# Reshaping a nanobody against a bacterial nucleotidyltransferase domain

The target was a polymerase beta nucleotidyltransferase domain-containing protein from Pasteurellaceae, possibly a single domain of it.

Target sequence: MDNFGLSIRATETIQNILKKYPEVEQAIIYGSRAKGNYREGSDIDLTLKGNHLTRSILSKIWLDLDDSNSPYLFDLSIYHELSNQDLVEHINRVGKLFYQRIT

The site combined a helix (R55 to D67), a strand (D75 to S77) and the stretch around L82, S83 and N84. The binder was a nanobody, numbered sequentially rather than by an antibody scheme.

Starting sequence: EVQLVESGGGLVQPGGSLTLSCAASGSISDIILSAWYRQAPGKKRELVAGIYRDGRLSYADSVKGRFTISRDNAKNSVYLQMNSLRAEDTAVYYCAVMTLSQTIKMHWGQGTLVTVSS

Co-folded model of the target and the binder:
């Protein structure tokens, strides 16, 4: 089953890291993996939603992802802090739910 | 774009000291973390020490009490003082900075070799 070109194990690893941070309410995947035109080495583009997300929390999430032995490069952002309108429009048009916190 | 230039690596005896330096240039206003990583042969790259924009520090357990990270904001430079060096500290040391403008991006230096050998 294709999950944005990611294995089940890779998907679970990323989602388990996100679960550690209750400030993360949703993660939206966008870019080539969301469009389905990714290359083998394509970055994983994630934007995070949550009212309590901070830049400090984002940096900790990135470091955890980097430490997880993932072969992927991650582009992370906080959705409500994005100011590039072309990027916001892209995310809104092609973005897909990757993770939703269950409370 | 951020450019990083490391210096200060070399050969040192056990118990000795070295200072690593990293000068950052380019689009440096977006840096939120400056760090030193190291990679020994056959091992994955590991975080050694970090200094956040707000001044918080982070150290790997294996270097606490022996290594000190510091920065000089006027020179856009970050330093790693390494004391009481041991053979297991032998590695290529990488300066790294994390930027956040829209998305997080990590920028890496070329690396500087530290060899601890008698």
């Amino acid at each position: 089953m294709d999950n944005f070109g990611l294995s089940i194990r890779a998907t679970e690893t990323i989602q388990n890291i996100l679960k550690k941070y209750p400030e993360v309410e949703q993660a939206i995947i966008y870019g080539s993996r969301a469009k389905g035109n990714y290359r083998e080495g394509s970055d994983i583009d994630l934007t995070l939603k949550g009212n309590h997300l901070t830049r400090s929390i984002l940096s900790k999430i990135w470091l955890d992802l980097d430490d997880s032995n993932s072969p992927y490069l991650f582009d992370l952002s906080i959705y409500h802090e994005l100011s590039n309108q072309d990027l916001v429009e892209h995310i809104n048009r092609v973005g897909k739910l990757f993770y939703q916190r269950i409370t | 774009e951020v450019q990083l230039v490391e210096s200060g690596g070399g050969l040192v005896q056990p118990g000795g000291s070295l200072t690593l330096s990293c000068a950052a240039s380019g689009s440096i206003s977006d840096i939120i973390l400056s760090a030193w990583y190291r990679q020994a042969p056959g091992k994955k790259r590991e975080l050694v020490a970090g200094i956040y924009r707000d001044g918080r520090l982070s150290y790997a357990d294996s270097v606490k009490g022996r290594f000190t990270i510091s920065r000089d904001n006027a020179k856009n430079s970050v330093y790693l003082q390494m004391n009481s060096l041991r053979a297991e500290d032998t590695a290529v040391y990488y300066c790294a900075v994390m930027t956040l403008s829209q998305t997080i991006k990590m920028h890496w230096g070329q690396g500087t070799l530290v060899t601890v050998s008698s």

Its CDR3 loop reached all three parts of the site, while CDR1, CDR2 and the framework met the helix. Each step mutated the best design so far, called the template. Every structure was predicted and every binding outcome inferred from those predictions, with nothing measured.

## Step 1: L100Q and I104M

Versus the template, this variant was predicted to be the weaker binder. In CDR3, L100 had rested against target R55 and L58, and I104 against target L58 and W62. The variant could not be placed reliably, so disruption of this largely nonpolar packing was only an inference.

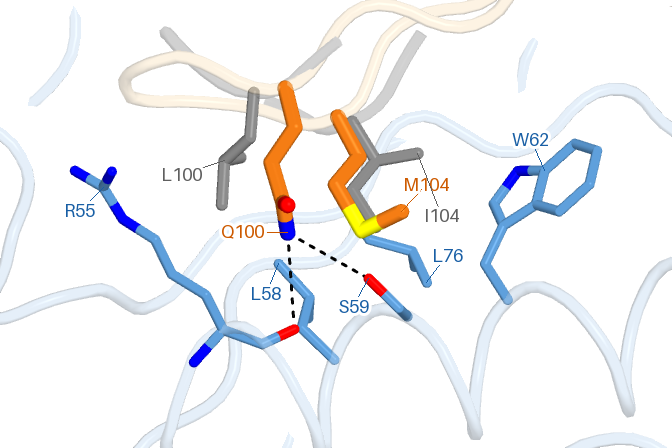
I104M and L100Q near target R55, L58 and W62, with old side chains gray, new ones orange and target residues blue. In every panel, a dashed line is a polar contact in that particular model; the text follows the consensus of the predictions, so the two can differ.

## Step 2: Y52L and Q102Y

These mutations yielded a binder expected to grip less firmly than the template. Y52 in CDR2 had only grazed the helix, but Q102 in CDR3 had hydrogen-bonded to target S83 and the backbone of N84. Tyrosine may not reproduce those amide bonds, though no dependable pose emerged to confirm this.

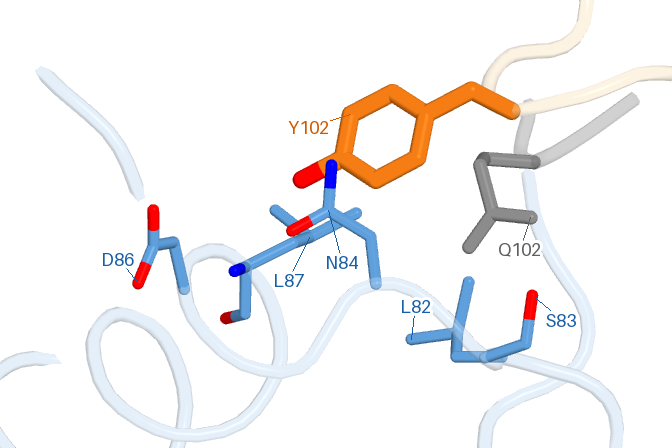
Q102Y laid onto the earlier design's pose, beside target L82, S83 and N84.

## Step 3: Q102W and T103W

The computed verdict was an impaired binder. Q102 had bonded to the target's S83 loop, and its neighbor T103 had lain against target L76 and S77. Adjacent tryptophans may have been too bulky here, but their placement remained uncertain.

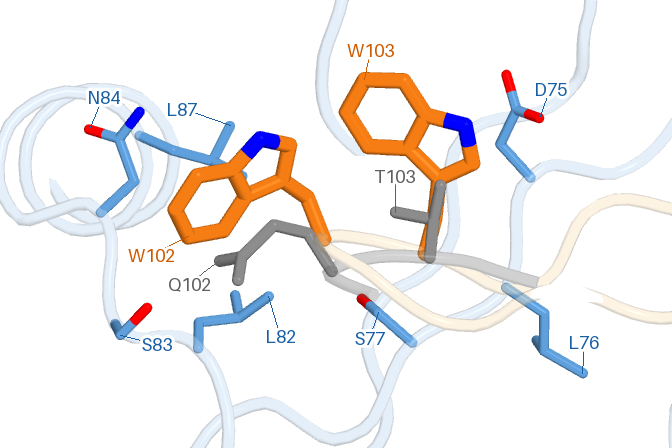
Q102W and T103W near target L76, S77, S83 and N84.

## Step 4: Y52D and I104V

This variant was predicted to be a far stronger binder and became the template. Where Y52 had brushed target S59 and L63, D52 hydrogen-bonded to target S56, a natural pairing of carboxylate and hydroxyl. The smaller V104 kept isoleucine's packing against target L58 and W62 and its backbone hydrogen bond with L76, and now packed against L76 too.

Elsewhere, binder I32 gained contact with target R55, while binder M98 left target L63. Either mutation, or both, could have driven the gain.

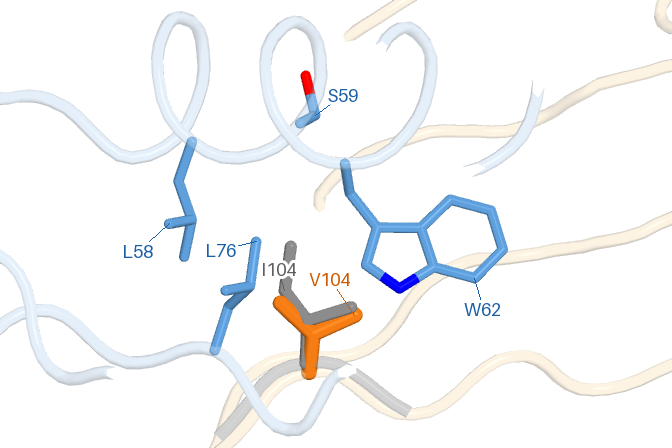
I104V among target L58, W62 and L76.

## Step 5: L33Y and L100I

This pair gave a much looser predicted grip than the template's. In CDR1, L33 had touched target S59 and L63, whereas Y33 lay against target R55, S56 and S59 and hydrogen-bonded to S56. I100 lost leucine's packing against target R55 and L58.

The pose shifted, and despite new hydrogen bonds, binder D52 lost target S56 and binder M98 lost target W62. The new contacts apparently could not replace the old.

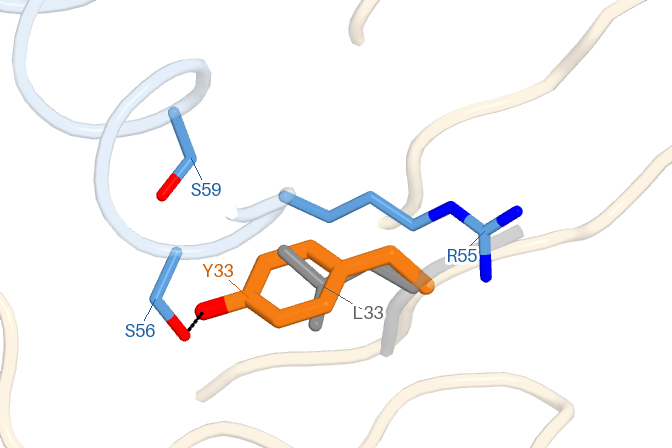
L33Y near target R55, S56 and S59, with the old binder laid onto the new pose.

## Step 6: S58R and S101V

The prediction was an improved binder, and both mutations were carried forward. In CDR2, S58 had made no lasting contact, but R58 packed against target L63 and formed a salt bridge with target D64. Arginine suits such a spot, with a nonpolar stem and a charged tip. CDR3 position 101 had no stable contact before or after, so R58 was the likelier cause, although it was not tested alone.

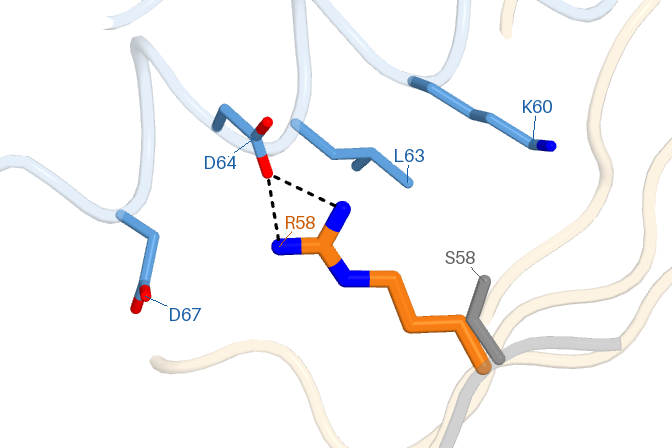
S58R beside target K60, L63 and D64.

## Step 7: R58K and L100Y

Against the template, this variant was modelled as the weaker binder. K58 kept the salt bridge to target D64 but lost the packing against L63. Y100 retained target R55 and L58, reached S77 and hydrogen-bonded to the backbone of I78. The lost packing, or the cost of fitting a ring, may have outweighed these additions.

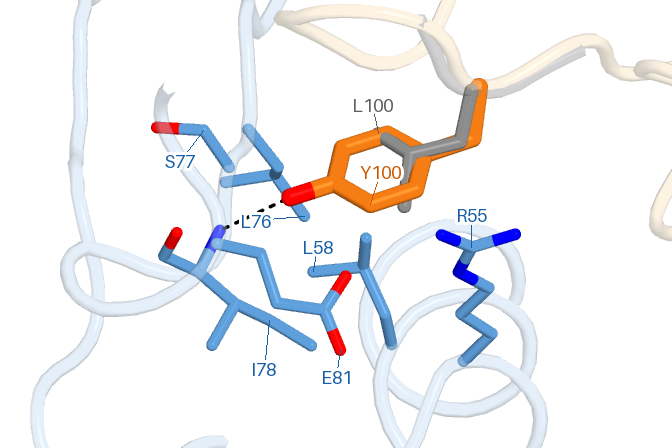
L100Y near target R55, L58, S77 and I78.

## Step 8: L33I and D54N

These mutations produced a binder expected to hold far less firmly. I33 only skimmed target L63, where leucine had packed, and N54 in CDR2 lost aspartate's faint contact with target S56. Binder M98 regained target L63. Isoleucine's branching may have fitted poorly, but such small contact changes did not explain so large a drop.

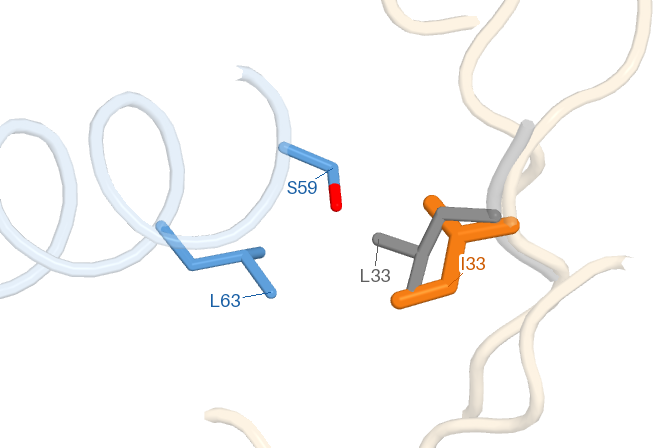
L33I beside target S59 and L63.

## Step 9: R58S and Q102L

The modelled verdict was impaired binding. Restoring serine at binder position 58 removed its contacts with target L63 and D64. L102 still touched target N84 but, lacking an amide, lost glutamine's hydrogen bonds. In the framework, Y37 lost a hydrogen bond to target D66, and L47 lost contact with target L63. Losses at either end of the site could have contributed.

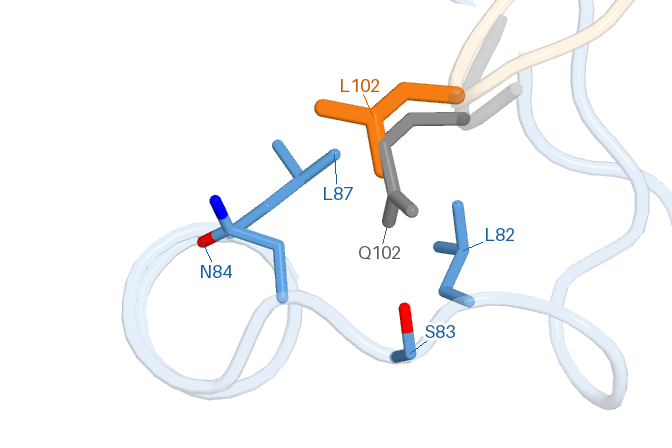
Q102L near target L82, S83 and N84.

## Step 10: R58M and Q102S

This variant was predicted to bind more weakly than the template. M58 preserved packing against target L63 but had no charge for D64, the converse of lysine in step 7. S102 made only glancing contacts and was probably too short to bond to the target loop. Binder Y37 and L47 again lost their partners.

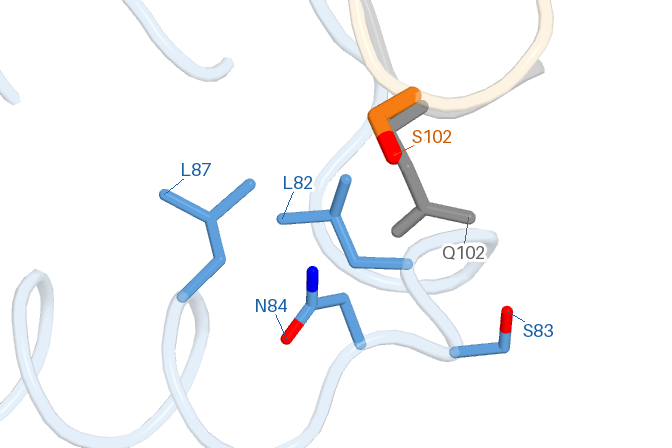
Q102S near target S83, N84 and L87.

## Step 11: L33W and V104D

The pair yielded a far weaker computed grip, with no trustworthy pose. L33 had rested on target L63, and V104 among target L58, W62 and L76. Burying aspartate in that nonpolar patch would be costly, and tryptophan may have crowded the helix.

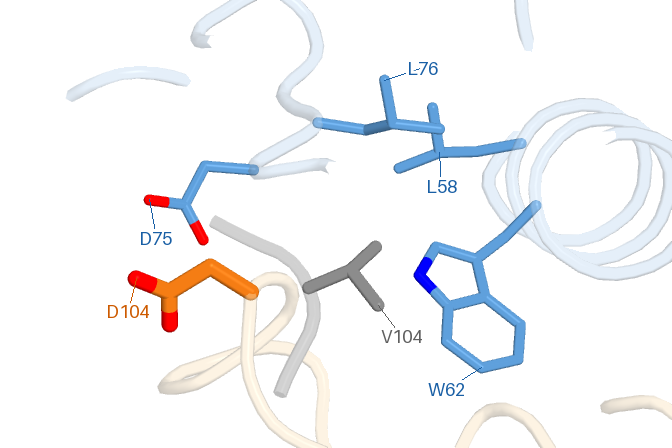
V104D laid onto the earlier design's pose, among target L58, W62 and L76.

## Step 12: L100F and T103H

The prediction was an impaired binder. F100 kept target R55 and L58 and added I78. H103 traded threonine's packing against target L76 for contacts with D75 and S77, including a hydrogen bond to D75. Binder Q102 stopped packing against target N84, suggesting that its larger neighbors disturbed CDR3's fit.

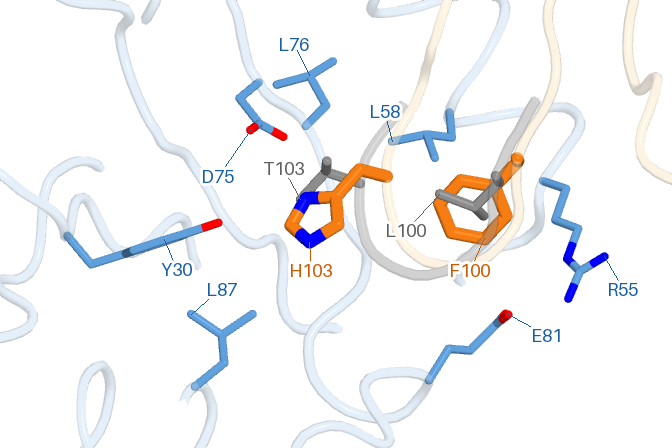
L100F and T103H near target R55, L58, D75 and L76.

## Step 13: R58T and T103K

Versus the template, this variant was predicted to be about as good a binder, and it was not adopted. T58 gave up target L63 and D64 to touch and hydrogen-bond to target S56. K103 left target L76, lay against D75 and formed a salt bridge with D43. These contacts may have offset the losses, but they belonged to a different pose.

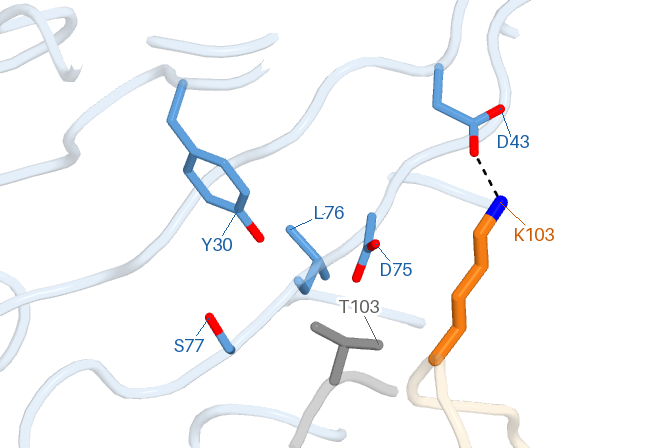
T103K near target D43, D75 and L76.

## Step 14: L33Q and V104K

These mutations gave a binder expected to grip much less firmly. Glutamine replaced the leucine facing target L63, and lysine the valine facing target L58, W62 and L76. No reliable arrangement emerged. Together with step 11, this suggested that the patch disfavored either charge, although binder L33 changed both times.

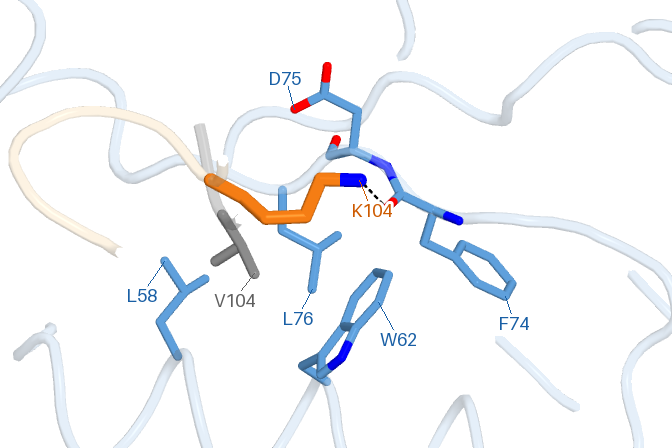
V104K near target L58, W62 and L76.

## Step 15: R53I and R56N

The computed verdict was an improved binder, and both CDR2 mutations entered the template. R53 had lacked a steady partner, whereas I53 packed against target R55. Binder R56 had placed a positive charge near target K60. The neutral N56 packed against that lysine and hydrogen-bonded to target S56. Reduced repulsion and added contacts plausibly helped, but the two mutations' shares were not separated.

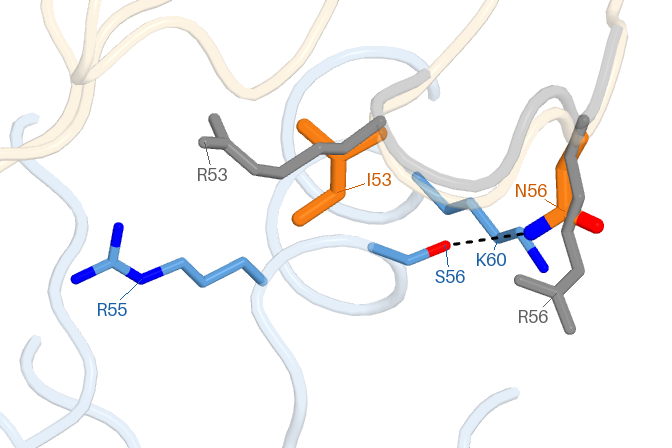
R56N and R53I beside target R55, S56 and K60.

## Step 16: D52K and T103S

This variant was predicted to be far weaker than the template. K52 lost aspartate's hydrogen bond to target S56 and lay against target K60, bringing like charges together. Binder I53 and N56 lost their helix contacts, although binder D54 gained a bond to target S56. S103 exchanged packing against target L76 for a hydrogen bond to D75. Disruption of CDR2 seemed the likelier cause, though T103S may have contributed.

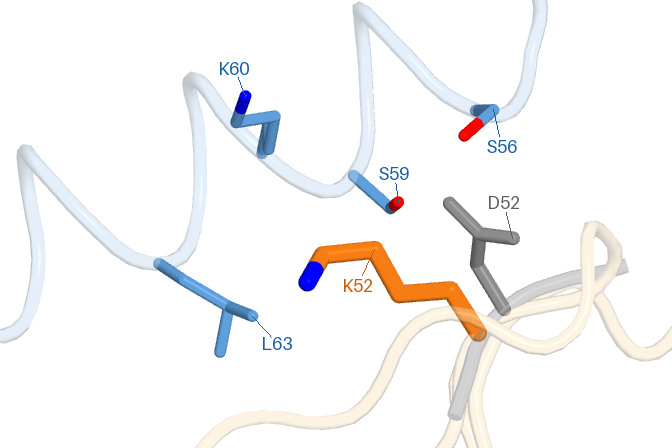
D52K near target S56 and K60.

## The resulting design

The best design came from step 15 and carried Y52D, R53I, R56N, S58R, S101V and I104V. It had a confidently modelled interface and was predicted to bind far better than the start.

Final sequence: EVQLVESGGGLVQPGGSLTLSCAASGSISDIILSAWYRQAPGKKRELVAGIDIDGNLRYADSVKGRFTISRDNAKNSVYLQMNSLRAEDTAVYYCAVMTLVQTVKMHWGQGTLVTVSS

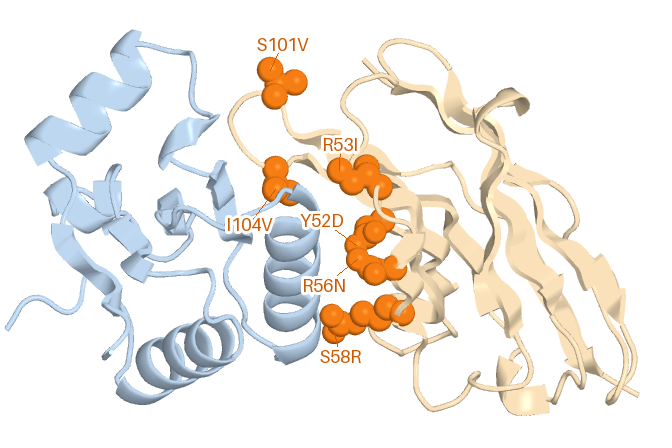
The whole final complex, with the target pale blue, the binder pale orange and side chains that differ from the start as orange spheres.

## What this target wants from a binder

The predictions favored a nonpolar center on the binder: V104 against target L58, W62 and L76, M98 and M106 against target W62, L100 against target R55 and L58, and L33 against target L63. Beside it, they favored glutamine at binder position 102, whose amide could bond to the target's S83 loop.

In CDR2, they favored D52 and N56 as hydrogen-bond partners for target S56, a nonpolar I53 against target R55, and R58 to span target L63 and D64.

They disfavored variants with positive charge close to target K60, either charge at binder position 104, rings at 100, 102 or 103, or replacements for L33. Because mutations always came in pairs, each single-position preference remained an inference.